The starting design was a nanobody against an HPr family phosphocarrier protein from Domibacillus. It lay sideways on the target, using its framework as well as its CDR loops. These effects on binding, and the structures behind them, came from computation rather than measurement.

Target: MTMLQKQIVVGLDPGLESRAASHFVQKASSFSSDILLIKNEKKVAAKSIMGIMASAIRQGDNVTLITNGQDEEKAIHVLGGILTSGFDK

Starting nanobody, numbered sequentially rather than by an antibody scheme: EVKLVESGGGLVQPGGSLRLSCAASGSTFILSEMGWYRQTPGKQRDLVADIASDGRTLYGDSVKGRFTISRDNTKNTVYLQMNSLKPEDTAVYYCYGFYSSRTMYWGQGTQVTVSS

Modelled complex:
Amino acid sequence: MTMLQKQIVVGLDPGLESRAASHFVQKASSFSSDILLIKNEKKVAAKSIMGIMASAIRQGDNVTLITNGQDEEKAIHVLGGILTSGFDK
Amino acid sequence: EVKLVESGGGLVQPGGSLRLSCAASGSTFILSEMGWYRQTPGKQRDLVADIASDGRTLYGDSVKGRFTISRDNTKNTVYLQMNSLKPEDTAVYYCYGFYSSRTMYWGQGTQVTVSS
């Protein structure tokens, strides 16, 4: 298996904080893949609520999304979409 | 195989208290984070509380000051003390555990109902 990565300028307003962070982590946890975000060369596990809250990812930030696993293509599309455009309802 | 077993849910009047427990069986390692999300019908799960293995905690805004999360690392068990319960706290409470970038465990959920 070859991991996937995608560079994203975060469009989610105001970013991954509070409820948005908790919902992002919940969505990430639905995939079996390893999922990492990199901001300023620091790696954060997308499935860690503590890590995501501490990452302080905000609208306009540049992040790299990395997915590695059986569902890595679906994971990068869904989570990348959330980071770029926000949650679908 | 790690299995999360929740207990402590039930029916309580407004202003009352409940204590939830969630034990991780089958694990020889300490989970990096444990906690609860809750879900009301028709809505996504919302964070209630999270606690790291080193004791750091996070709470959802709606429960801060009323709920207290704690853990016993020797038993791989997390506890949620819920005080001053309100009808808005009625939900299914799901325990979770996180161990590496890949591994998230979920419990079956326990119903908490706050009603007169």

The binder's L47 and D50 touched the target's I49, while its A52, R56 and L58 gathered around target M50. Binder E33 hydrogen-bonded to target S48. Framework residues met the target helix bearing R19, S22 and Q26, and CDR3 reached target D34 and K47. Each variant was compared with the reference, the best design up to that point.

The first variant combined T57Y and L58S in CDR2 with Y96T and F98Y in CDR3, and the predicted effect was strongly negative. No reliable pose emerged. L58 had covered target M50 and M53, so a small polar serine may have left them exposed, though any of the four changes could have contributed.

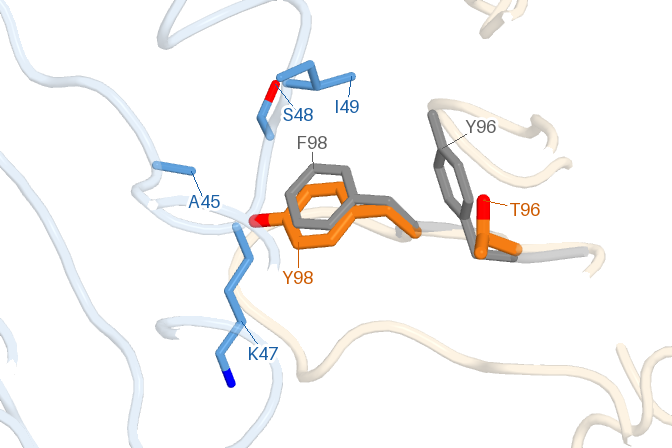
F98Y and Y96T near target A45, K47, S48 and I49, with old side chains gray, new ones orange and target residues blue. These views use one predicted model apiece and draw its polar contacts as dashes; the text follows the consensus of the predictions, so the two can differ.

S32Q, in CDR1, had a positive predicted effect and became the reference. Neither serine nor glutamine touched the target consistently, so the contacts did not explain the gain.

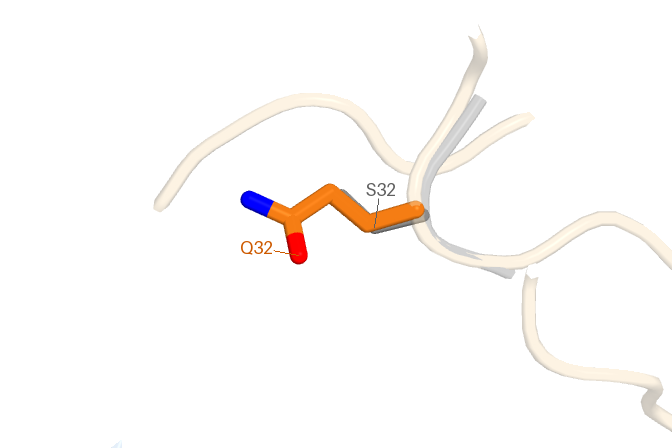
S32Q, with no target residue close enough to draw.

For R56S, L58I, F98E and R102G together, the predicted effect was sharply negative, and the binder could not be placed with confidence. F98 had rested against target A45, K47 and S48. Glutamate there might have been costly to bury, even near a lysine, but it was not tested alone.

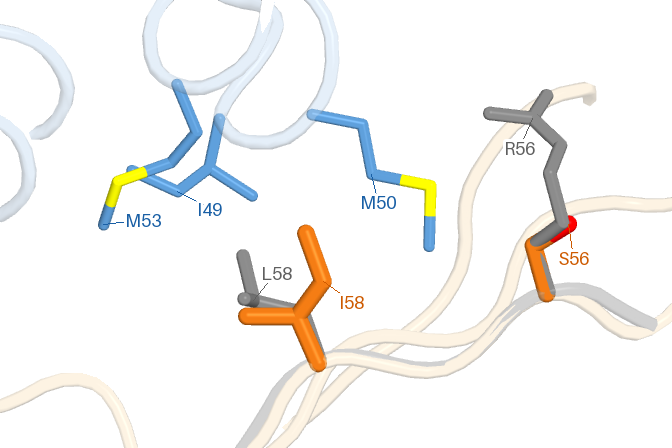
L58I and R56S beside target I49, M50 and M53.

Pairing E33L in CDR1 with D50F in CDR2 had a large negative predicted effect and left the pose uncertain. Both acids had bordered target M50, which might seem to invite hydrophobic replacements. However, leucine could not reproduce E33's hydrogen bond to target S48, and phenylalanine may have crowded target I49.

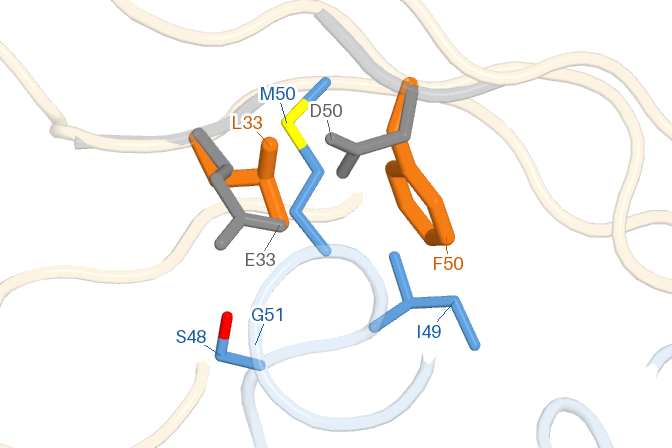
E33L and D50F beside target S48, I49, M50 and G51.

R102S, in CDR3, gave a negative predicted effect. Serine kept the backbone hydrogen bond to target K47 and added a bond to target D34, but neighbouring S101 lost its own bond to D34. Binder Y37 also lost its bond to the backbone of target S22, while W106 gained contact with target Q26. The new hydrogen bond thus came with losses elsewhere.

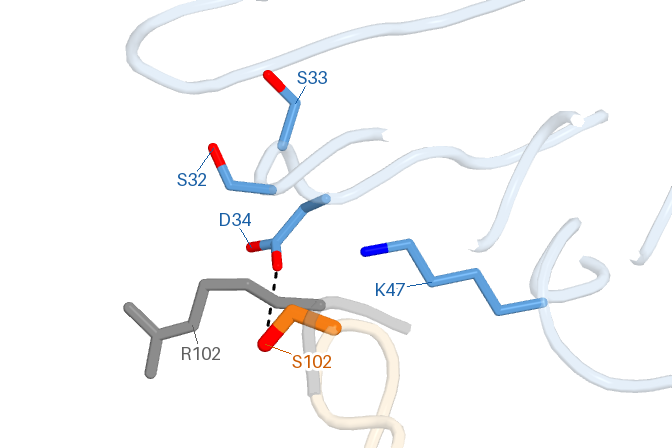
R102S with target S32, S33, D34 and K47.

With A52I and R56Y in CDR2, the predicted effect was heavily negative and no dependable pose remained. Both original residues had lain against target M50. A branched side chain and an aromatic ring together may have left the methionine too little room.

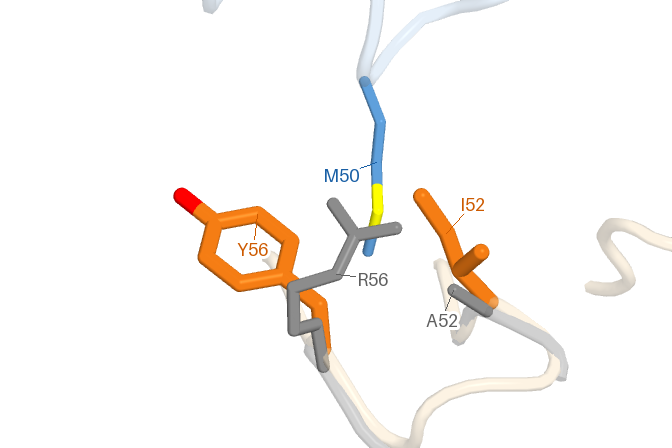
R56Y and A52I around target M50.

The predicted effect of R102Y was negative. Tyrosine preserved the contact with target D34 and the backbone bond to K47, yet binder Y37 again lost its bond to target S22, and W106 left target S29. As with serine, the cost may have come from a shift in the wider interface.

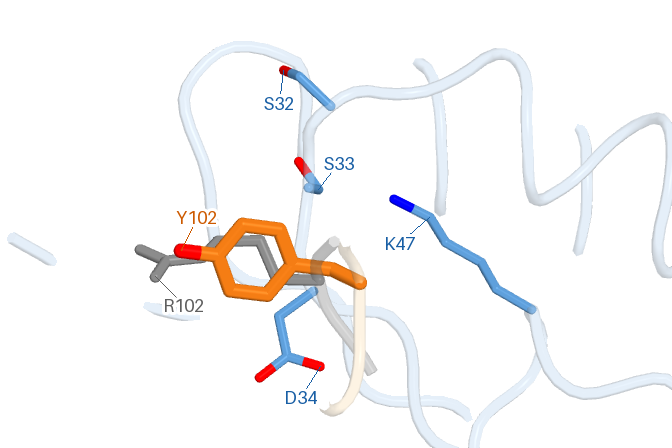
R102Y with target S32, S33, D34 and K47.

E33L alone produced a strongly negative predicted effect, with no trustworthy pose. This change was therefore enough to upset the complex without D50F. The likely reason was that glutamate could both lie against target M50 and accept a hydrogen bond from target S48, whereas leucine offered only nonpolar contact.

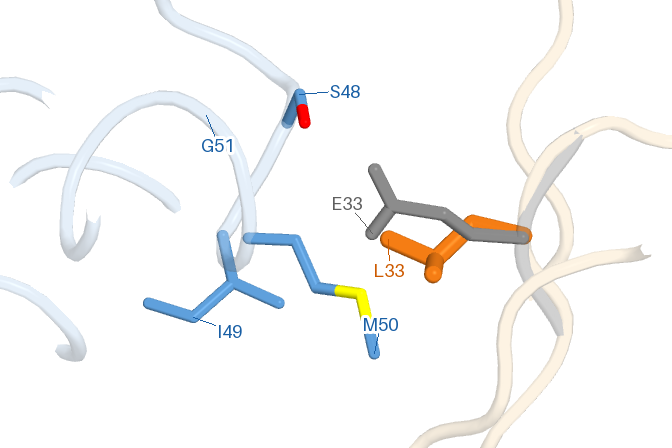
E33L beside target S48, I49, M50 and G51.

R56S with R102G had a negative predicted effect. Serine still touched target M50 and glycine kept the backbone bond to target K47, but both binder 101 and 102 lost interactions with target D34. Binder Y37 also let go of target S22 and Q26. Since a pose survived, its earlier disappearance probably involved L58I or F98E.

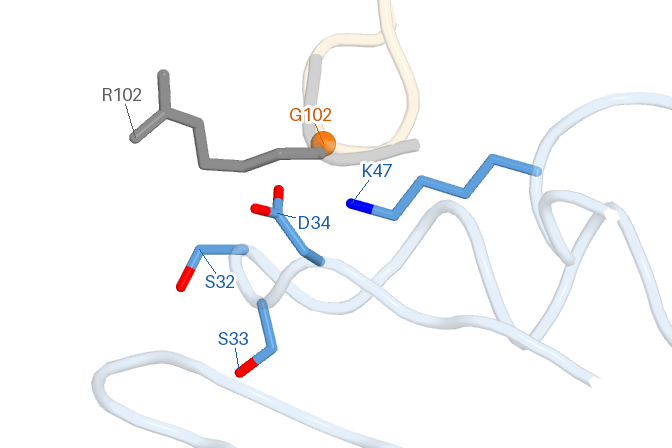
R102G with target S32, S33, D34 and K47.

Combining L58H with S101G made the predicted effect markedly negative, without a credible pose. Histidine brought polarity to a position facing target I49, M50 and M53. Glycine removed the hydroxyl that had bonded to target D34 and may have loosened the backbone pairing with target I35. Either change could have been responsible.

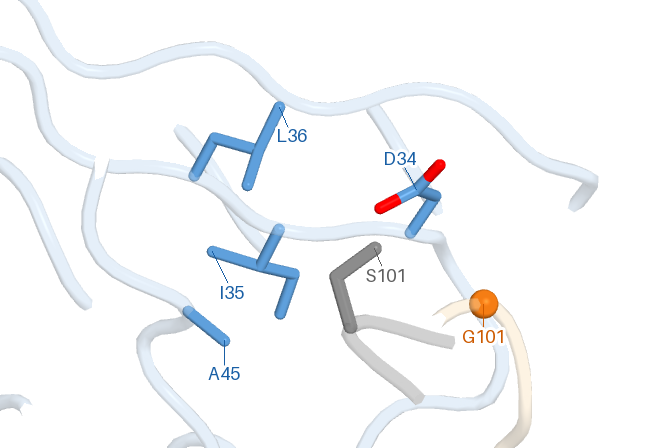
S101G beside target D34, I35, L36 and A45.

The next variant carried L58F, F98L, R102A and T103R; its predicted effect was positive, and it became the reference. F58 touched target S22 and I49 instead of the methionines, and L98 kept contact with target S48. A102 lay against target D34, while R103 had no steady partner.

The framework also resettled. Binder Y37 exchanged its bond to target S22 for one to S29, and L47 gained a backbone bond to target Q26, while R45 lost contact with target Q26 and D46 its bond to H23. This seating may have suited the helix better, but no single change could be credited.

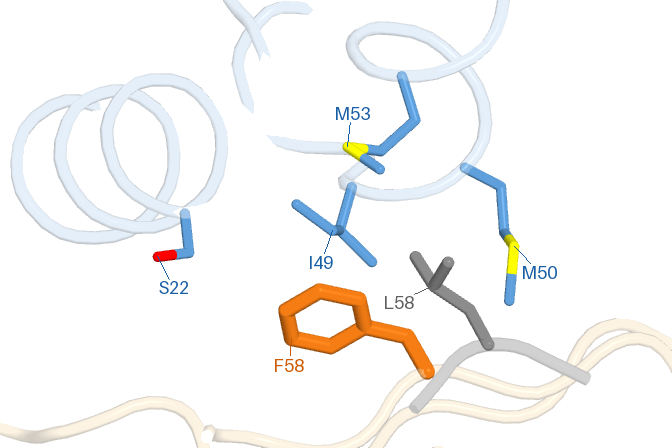
L58F with target S22, I49, M50 and M53.

R56F, T57S, F58D and L98F together had a large negative predicted effect, and no convincing pose was found. Aspartate put a charge where a ring had covered target I49, a plausible penalty, although the other three changes obscured its share.

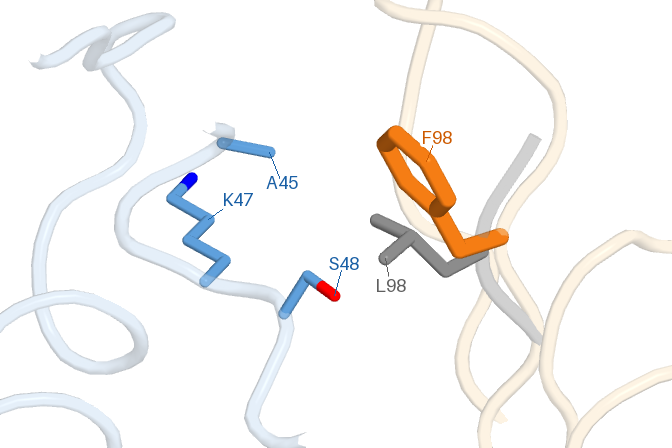
L98F near target A45, K47 and S48.

For E33L, D50G, L98F and S101D, the predicted effect was strongly negative. The binder adopted a different pose: L33 touched target M50 and M53, F98 moved to target S22, I49 and M53, G50 made no lasting contact, and D101 grazed target Q26. The new hydrophobic contacts apparently could not replace the arrangement built around the bond to target S48.

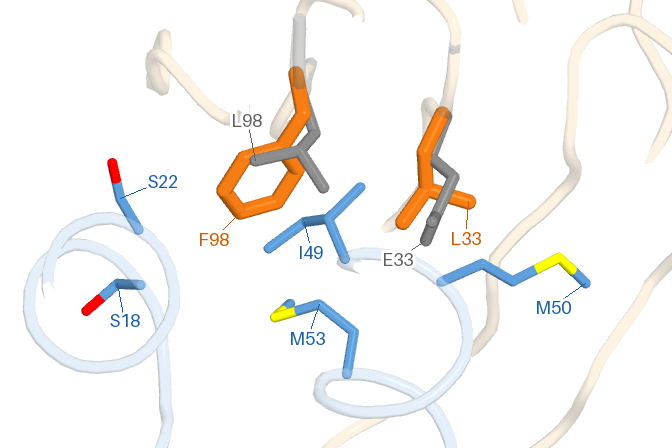
E33L and L98F with target S18, S22, I49, M50 and M53.

On its own, S101D had an essentially neutral predicted effect and was not kept. S101 now only brushed target L36 and A45. Aspartate did likewise and grazed target K43 without forming a salt bridge, while binder A102 gained contact with L36. This position seemed peripheral enough to tolerate a charge.

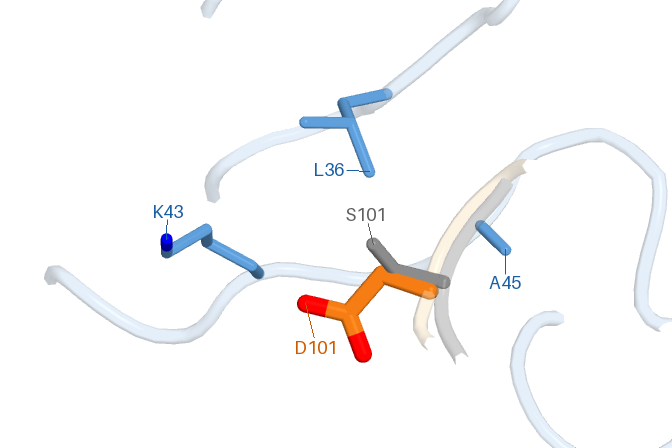
S101D near target L36, K43 and A45.

The set E33Q, D50Y, F58E and L98V gave a sharply negative predicted effect, with no reliable placement. Tyrosine added bulk and glutamate added charge where the old residues had touched target I49. Glutamine could in principle still bond to target S48, so this variant did not show whether binder position 33 needed its charge.

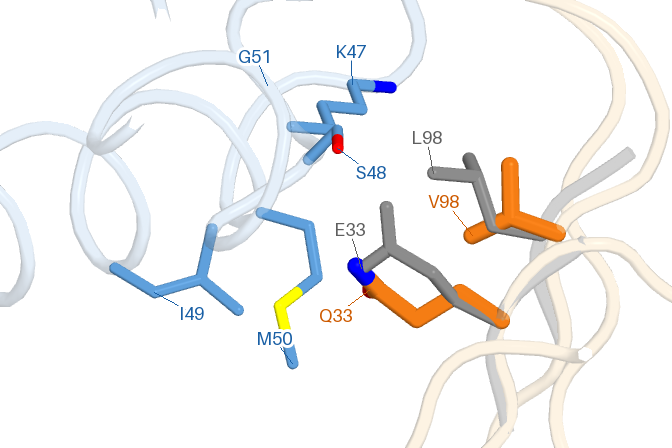
E33Q and L98V near target K47, S48, I49, M50 and G51.

S53A in CDR2 with Y99D in CDR3 had a positive predicted effect, and the pair entered the reference. Neither position contacted the target steadily before or after. Binder A102 left target D34, and in this design R103 formed a salt bridge with it. An indirect effect on loop shape was possible, but the cause remained unclear.

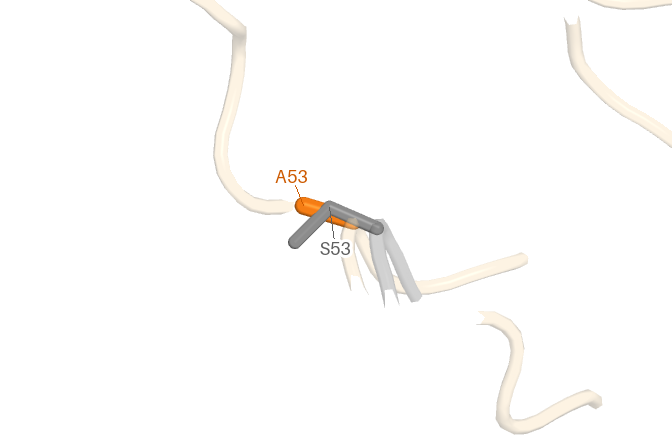
S53A, with no target residue within drawing range.

With L98N and R103L in CDR3, the predicted effect was strongly negative. Asparagine gained a hydrogen bond to target S48 but gave up leucine's packing against K47 and S48. L103 could not keep the salt bridge to target D34, and binder Y37 and M104 lost contact with target Q26 and S29, respectively. One added bond apparently did not cover these losses.

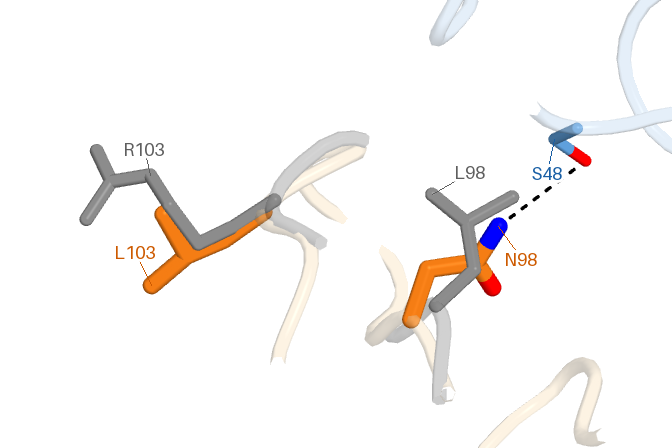
L98N and R103L, with target S48.

The best design overall carried S32Q, S53A, L58F, F98L, Y99D, R102A and T103R. It was predicted to be far better than the start, with moderate confidence in its interface.

Final sequence: EVKLVESGGGLVQPGGSLRLSCAASGSTFILQEMGWYRQTPGKQRDLVADIAADGRTFYGDSVKGRFTISRDNTKNTVYLQMNSLKPEDTAVYYCYGLDSSARMYWGQGTQVTVSS

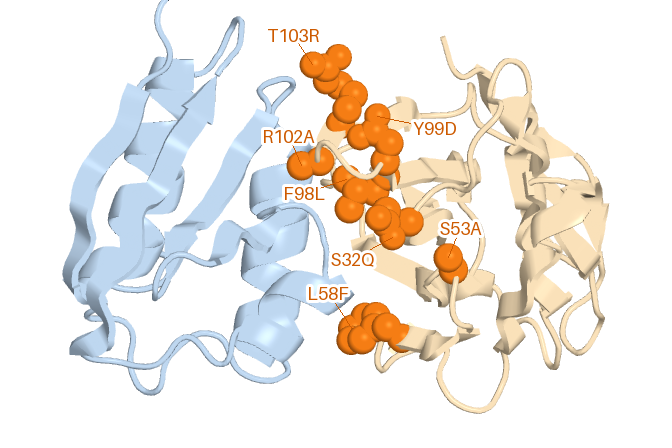
The final complex, with the target pale blue, the binder pale orange and changed side chains as orange spheres.

The predictions favored a binder that held the target's K47 to M50 stretch with both polar and nonpolar contacts. The clearest preference was for glutamate over leucine at binder 33, bonding to target S48. Around it, binder L47, D50 and F58 covered target I49, R56 lay against M50, and L98 and M104 rested on K47. At the edges, binder Y37 and L47 hydrogen-bonded to target S29 and Q26, while binder D61 and R103 formed salt bridges with target R19 and D34.

The models also favored hydrophobic side chains at binder 58 and 98, and disfavored added bulk at 50 and 52 or aromatic rings at 56, although these lessons came from combined changes. Above all, they argued against trading the hydrogen bond to target S48 for extra hydrophobic contact.